The target was a winged helix-turn-helix transcriptional regulator from Pseudomonadota, possibly a single domain of the full protein, and the binder was a nanobody.

Target sequence: MKAIAHPLRLKILCVLGEDQVSVQEIVEAVGTSQSNISQHLAILRDKGILSARKDANRVFYRVSDRRTLRLILLMREVFCGIPAPT

Starting nanobody: QVQLVESGGGLVQAGGSLRLSCAASGFTVSTITMYWYRQAPGKEREWVAAIYSRLESEEYADSVKGRFTISRDNAKNTVYLQMNSLKPEDTAVYYCYVFRLKQYWGQGTQVTVSA

Structure prediction before any mutation:
């Protein structure tokens, strides 16, 4: 719970959802520095919330814990905002 | 490039059924959460249904539970919305939606349910 209470980590989790996403893609979607994103990804990985996979010169992350995934998907509806097109 | 194309809308009498299709390209529907939304004239877009991939489950808005079923066909990379026992209040433009790094919406398909 505390690991996902940080605004930036919540945004990362919203971007991931059920998907597997490269670090570069996360940086582009979230819109902050790569070093800042990597720091938060490491925290989430160390807590067992995310897992990483290396493929050639890219690193991909996904939510690895099923209970956390369920929580994120519930949060995604309420907190991530699936905004209507304007 | 991600694209979503809805089809299957039309005019149907109350109590009738329709099946909407959402053909996807640029990503694989089996690996990500897919959604249906709808928007009636003069109202905000509202969530209708979701199909989850790794959680292997579906969710529905209270207003459609028991009448609508979301499903997917991985071979066709397509998501469906089976709508049964339709009511005039189901009249709306129905949109397929995915969040893959950013929002993607289809153009929508009109469903009109007459009394």
């Amino acid at each position: 719970m505390k690991a996902i209470a940080h605004p930036l980590r919540l945004k990362i989790l919203c971007v991931l959802g059920e998907d597997q996403v490269s670090v570069q893609e996360i940086v582009e979607a979230v819109g902050t520095s790569q070093s800042n994103i990597s720091q938060h990804l490491a925290i989430l990985r160390d807590k067992g919330i995310l897992s990483a996979r290396k493929d050639a010169n890219r690193v991909f992350y996904r939510v690895s814990d099923r209970r956390t995934l369920r929580l994120i998907l519930l949060m995604r509806e309420v907190f991530c905002g699936i905004p209507a097109p304007t | 490039q991600v694209q979503l194309v809805e089809s299957g809308g039309g005019l149907v009498q109350a109590g009738g059924s329709l099946r909407l299709s959402c053909a996807a390209s640029g990503f694989t529907v089996s690996t990500i959460t897919m959604y249906w939304y709808r928007q009636a004239p003069g109202k905000e877009r509202e969530w209708v249904a979701a199909i989850y991939s790794r959680l292997e489950s579906e969710e529905y808005a209270d207003s459609v539970k028991g009448r609508f079923t979301i499903s997917r066909d991985n071979a066709k990379n397509t998501v469906y919305l089976q709508m049964n026992s339709l009511k005039p209040e189901d009249t709306a433009v129905y949109y397929c939606y995915v969040f893959r790094l950013k929002q993607y919406w289809g153009q929508g398909t009109q469903v009109t349910v007459s009394a």

The target's site combined an acidic loop bearing E18 and D19, a helical face formed by R66, L69, R70 and L73, and a largely nonpolar tail around I82, P83 and P85. Residues are numbered sequentially along each chain, not by an antibody convention. All structures and changes in binding reported here were predicted rather than measured.

## Trial 1

S57L+R100K gave a better predicted binder. In CDR2, S57 had made no steady contact, and leucine only grazed the target's R70. In CDR3, R100 had formed salt bridges with the target's D19 and E25, whereas lysine kept only that to D19. These contacts did not explain the gain, and neither edit was tested alone. Both entered the parent sequence, the best design so far, on which each trial was built.

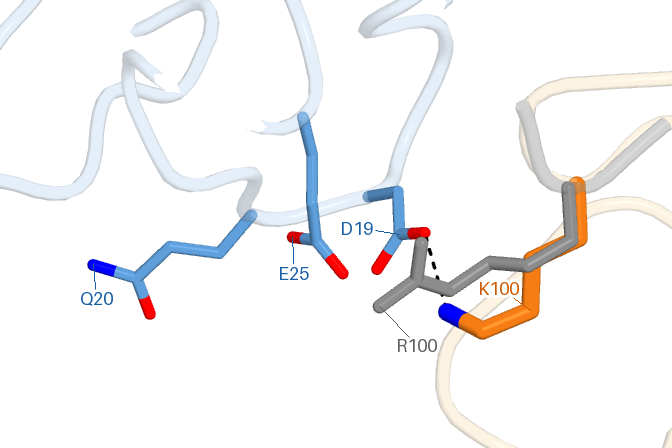
R100K beside the target's D19, Q20 and E25, with the old side chain gray, the new one orange and target residues blue. Only one of the repeated predictions is pictured each time, with dashes for its possible hydrogen bonds; the discussion ignores those that don't recur across predictions.

## Trial 2

With L55E, the binder was predicted to grip the target far worse. The CDR2 leucine had rested against the target's L69, R70 and L73, with backbone hydrogen bonds to E18 and R66. The variant could not be placed reliably. Despite the nearby arginines, a carboxylate probably suited this nonpolar contact poorly.

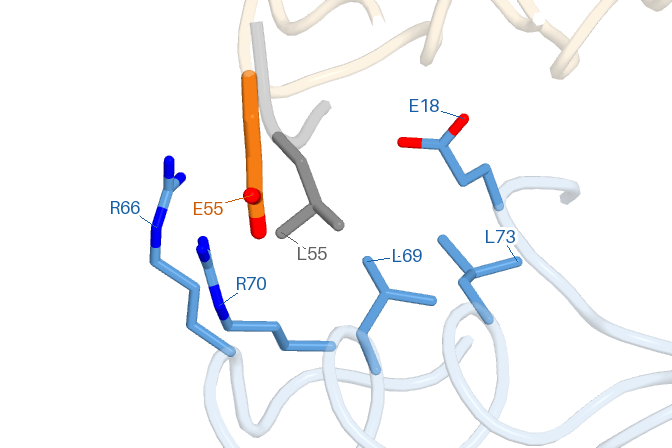
L55E laid onto the parent's pose, with the target's E18, R66, L69, R70 and L73.

## Trial 3

In prediction, the T31H variant looked neither better nor worse than the parent sequence. Threonine and histidine alike only brushed the target's E18 and D19, suggesting that this CDR1 position was peripheral. The edit was not kept.

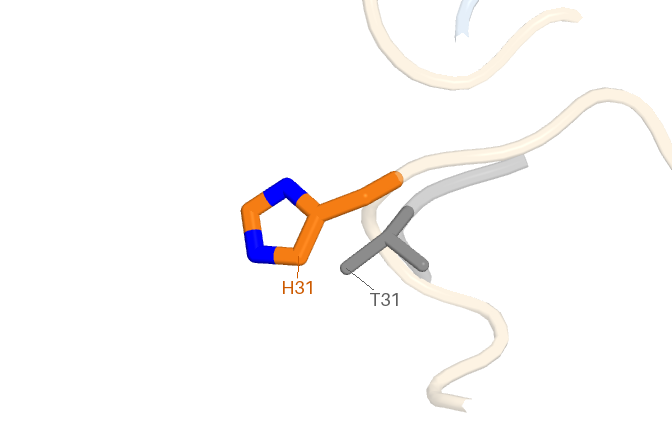
T31H, with no target residue close enough to be drawn.

## Trial 4

Against the parent sequence, Q103D likely won on predicted binding. The CDR3 glutamine had lain against the target's P83, while aspartate made no lasting contact. P83 instead met the binder's Y35 and framework W47, and Y35 hydrogen-bonded to its backbone, although Y97 lost its packing on the target's I82. The shorter side chain may have let the tail settle against these aromatic rings. Q103D was carried forward.

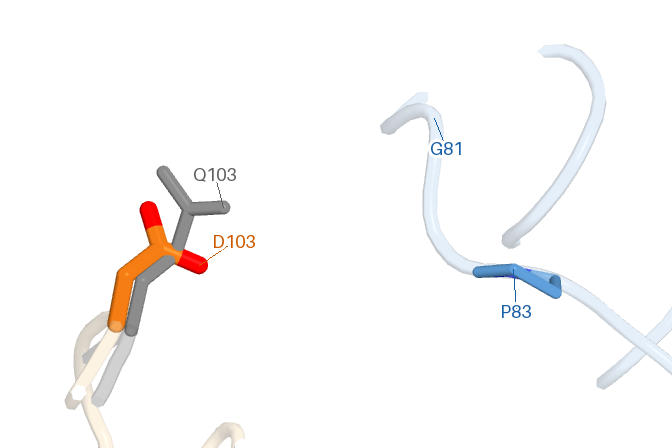
Q103D near the target's G81 and P83.

## Trial 5

S53Y produced a worse predicted binder. The CDR2 serine had hydrogen-bonded to the target's E18 through both backbone and side chain, and tyrosine retained only the backbone bond. Its hydroxyl, at the far end of a ring, presumably could not take the place of serine's.

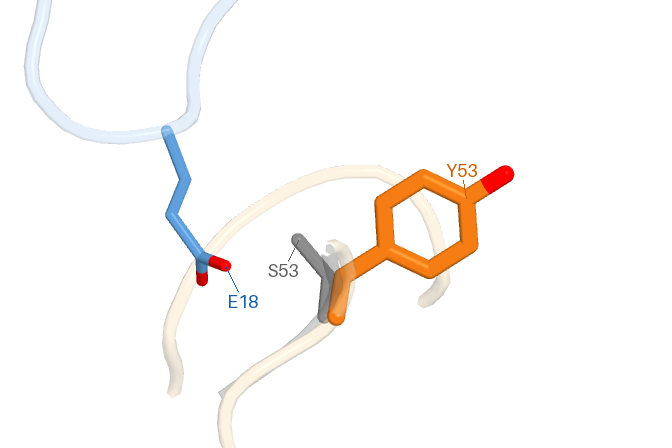
S53Y beside the target's E18.

## Trial 6

With L55Y, the modelled grip was far worse. Leucine by now fitted among the target's R66, L69, R70, L73 and P85, with a backbone bond to E18, whereas tyrosine yielded no dependable pose. Together with L55E, this suggested a need for leucine's shape as well as its nonpolar character.

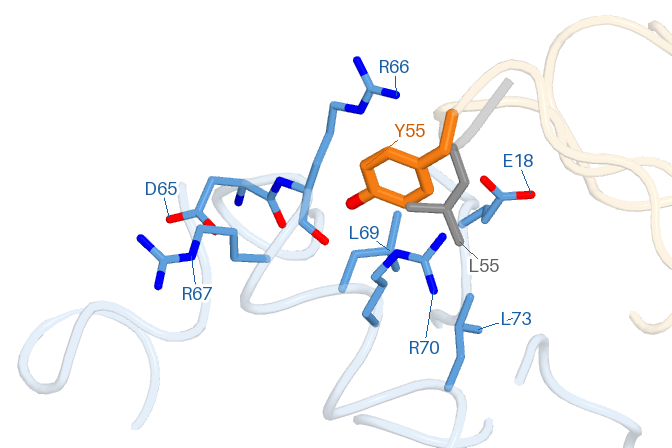
L55Y laid onto the parent's pose, with target residues including E18, R66, L69, R70 and L73.

## Trial 7

The I32T variant looked like a far worse binder than the parent sequence in prediction. In CDR1, isoleucine had packed against the target's D19, which threonine hardly reached, and the binder's L101 also lost contact with the target's V21. The smaller, more polar residue may have supported the binding loops less well.

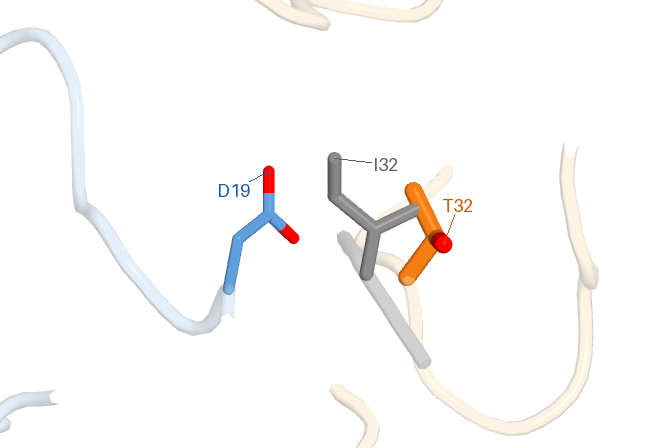
I32T beside the target's D19.

## Trial 8

Against the parent sequence, Y97S likely lost on computed binding. The CDR3 tyrosine had only skimmed the target's I82, and serine made no steady contact. The binder's K100 also stopped packing against D19 of the target, so the ring may have mattered by holding CDR3 in position.

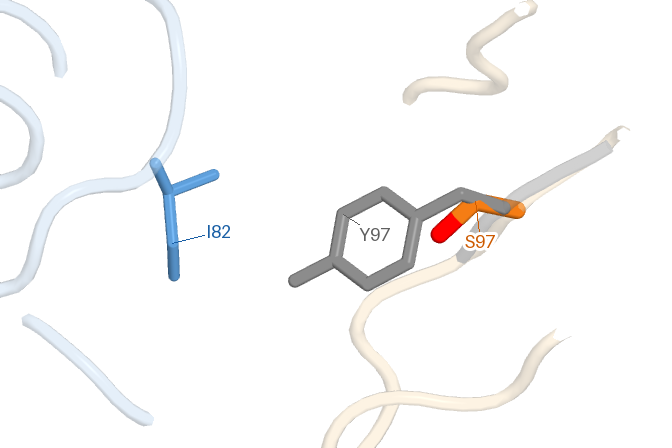
Y97S near the target's I82.

## Trial 9

R54Y gave a far worse predicted binder, with no reliable pose. The CDR2 arginine had lain along the target's E18, R62 and L69, hydrogen-bonded to the backbone of V63, and used its own backbone to bond to E18 and R66. Its long, flexible side chain and hydrogen-bond donors apparently outweighed any repulsion from the nearby R62.

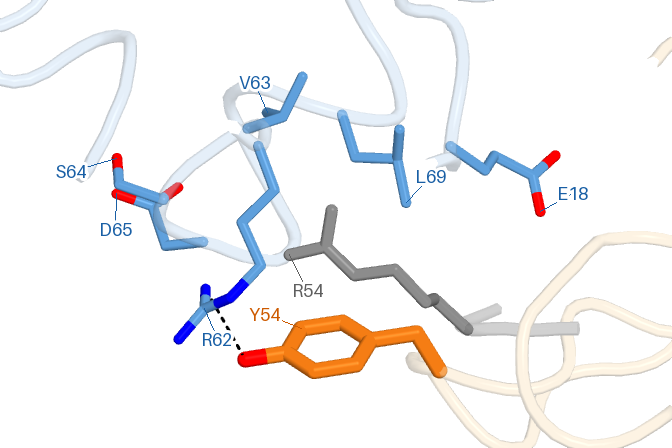
R54Y among target residues including E18, R62, V63 and L69.

## Trial 10

With R54W, the binder was expected to grip far worse, and again no convincing complex emerged. Tryptophan offered a broad surface and a hydrogen-bond donor but, like tyrosine, probably could not follow arginine's path past the target's R62 and L69 to the V63 backbone.

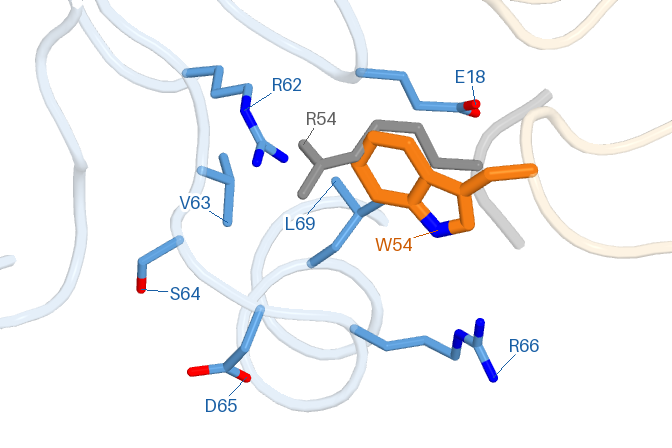
R54W among target residues including E18, R62, V63, R66 and L69.

## Trial 11

The T31H+S53Y variant looked far worse than the parent sequence in predicted binding. H31 remained marginal, while Y53 leaned on the target's E18 but lacked serine's side-chain hydrogen bond. The binder's I32 lost its packing on D19, and L55 its packing on R66. The loss exceeded that of S53Y alone, so histidine, neutral in an earlier parent, may have been less well tolerated alongside tyrosine.

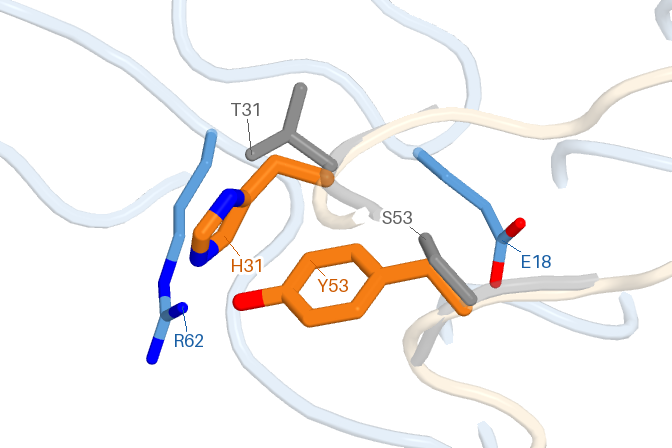
T31H+S53Y with the target's E18 and R62.

## Trial 12

Against the parent sequence, L55V+E56H likely lost by a wide margin in modelled binding. Valine kept the backbone bond to the target's E18 and the contacts with L69, R70 and L73, but no longer reached R66 or P85. Histidine, like glutamate before it, only grazed R66. On the binder, T33 gained a backbone bond to E18, but S53 lost its side-chain bond, R54 its packing on E18, and W47 its contact with P83. Either the shorter side chain or the loss of negative charge near R66 could have contributed.

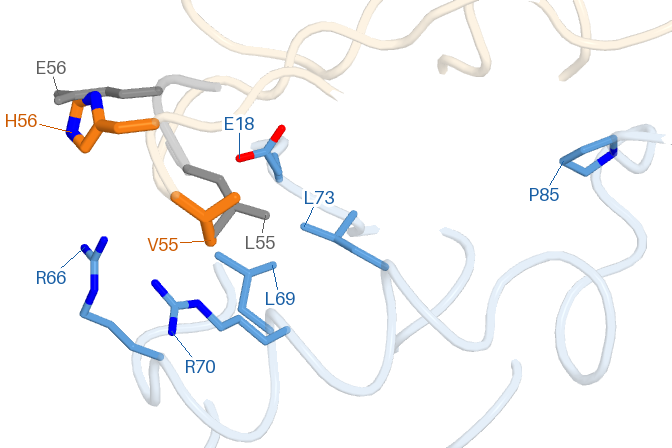
L55V+E56H with the target's E18, R66, L69, R70, L73 and P85.

## Trial 13

I32F yielded a far worse predicted binder. Isoleucine's packing on the target's D19 gave way to a complex that could not be modelled with confidence. Since both threonine and the larger phenylalanine fared badly, the position seemed to need a closely matched aliphatic side chain.

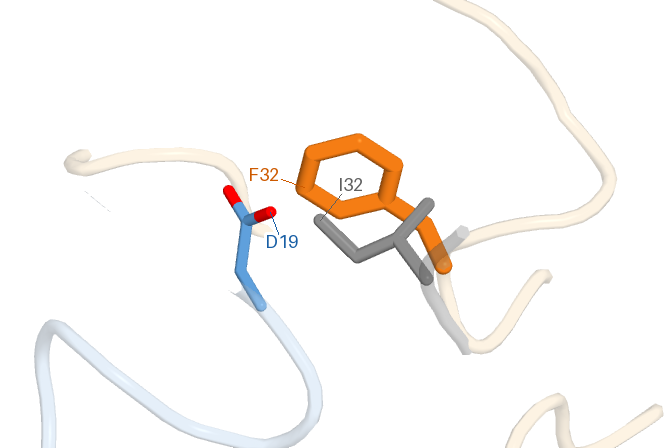
I32F beside the target's D19.

## Trial 14

With T33N, the binder was predicted to grip the target better. The CDR1 threonine had hydrogen-bonded to the target's E18. Asparagine did so too, while also packing against it and bonding through the backbone, and the neighbouring I32 came into contact with E18. The binder's Y52 lost its packing on E18 and L73, and S53 its backbone bond to E18. The amide's longer reach plausibly let CDR1 hold the glutamate more fully. T33N joined the parent sequence.

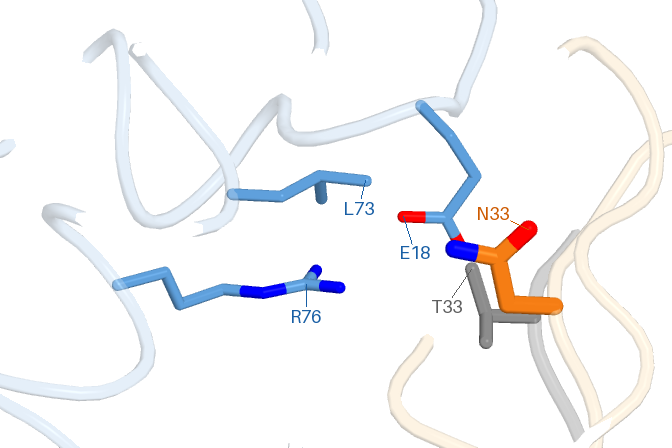
T33N with the target's E18, L73 and R76.

## Trial 15

In prediction, the Y52S variant looked like a far worse binder than the parent sequence. The CDR2 tyrosine had hydrogen-bonded to the backbone of the target's P83 and lain against A84 and P85. The pose shifted, with serine bonding to E18 and touching L73, and R54 packing on E18. However, N33 lost its side-chain bond to E18, Y35 its contact with I82, and L55 its contact with P85. Serine was probably too short to secure the tail.

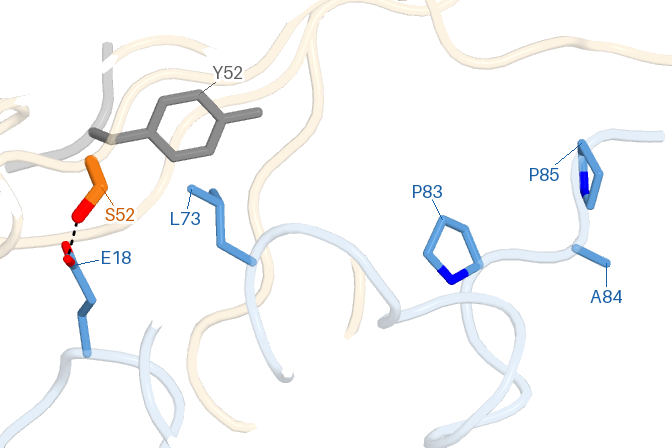
Y52S with the target's E18, L73, P83, A84 and P85.

## Trial 16

Against the parent sequence, E59N likely lost on predicted binding. The CDR2 glutamate had packed on the target's P85 and hydrogen-bonded to both backbone and side chain of T86. The shorter, neutral asparagine only skirted A84, P85 and T86, probably lacking the reach for those bonds. The binder's L57 gained contact with P85, but N33 lost its side-chain bond to E18.

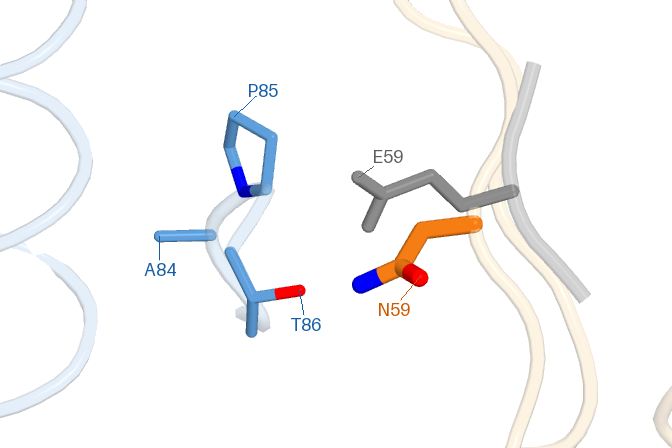
E59N with the target's A84, P85 and T86.

## The resulting design

The best design carried T33N+S57L+R100K+Q103D. It was predicted to bind far better than the starting nanobody, with a confidently modelled interface.

Final sequence: QVQLVESGGGLVQAGGSLRLSCAASGFTVSTINMYWYRQAPGKEREWVAAIYSRLELEEYADSVKGRFTISRDNAKNTVYLQMNSLKPEDTAVYYCYVFKLKDYWGQGTQVTVSA

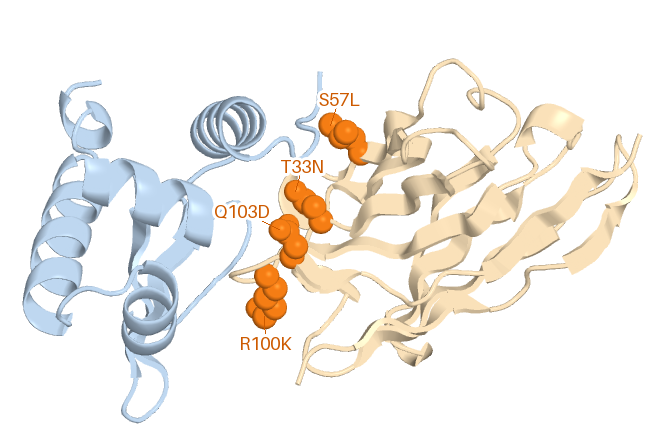
The final complex, with the target pale blue, the binder pale orange and side chains differing from the start as orange spheres.

At the target's acidic loop, the predictions favored compact hydrogen-bonding residues at binder positions 33 and 53, namely asparagine and serine, supported by I32. K100 supplied a positive charge for the target's D19. Toward the helical face, they favored the binder's long, flexible R54 and aliphatic L55, with E56 forming a salt bridge to the target's R66 in the final model.

For the target's tail, they favored an aromatic surface made of the binder's Y35, W47, Y52, Y97 and F99, although only Y52 and Y97 were tested. They also favored glutamate at 59 to reach the target's T86, and aspartate over glutamine at 103. Position 31 tolerated histidine alone, without benefit. The predictions argued against rings at 32, 53, 54 or 55, a negative charge at 55, and shortening the side chains at 32, 52, 59 or 97.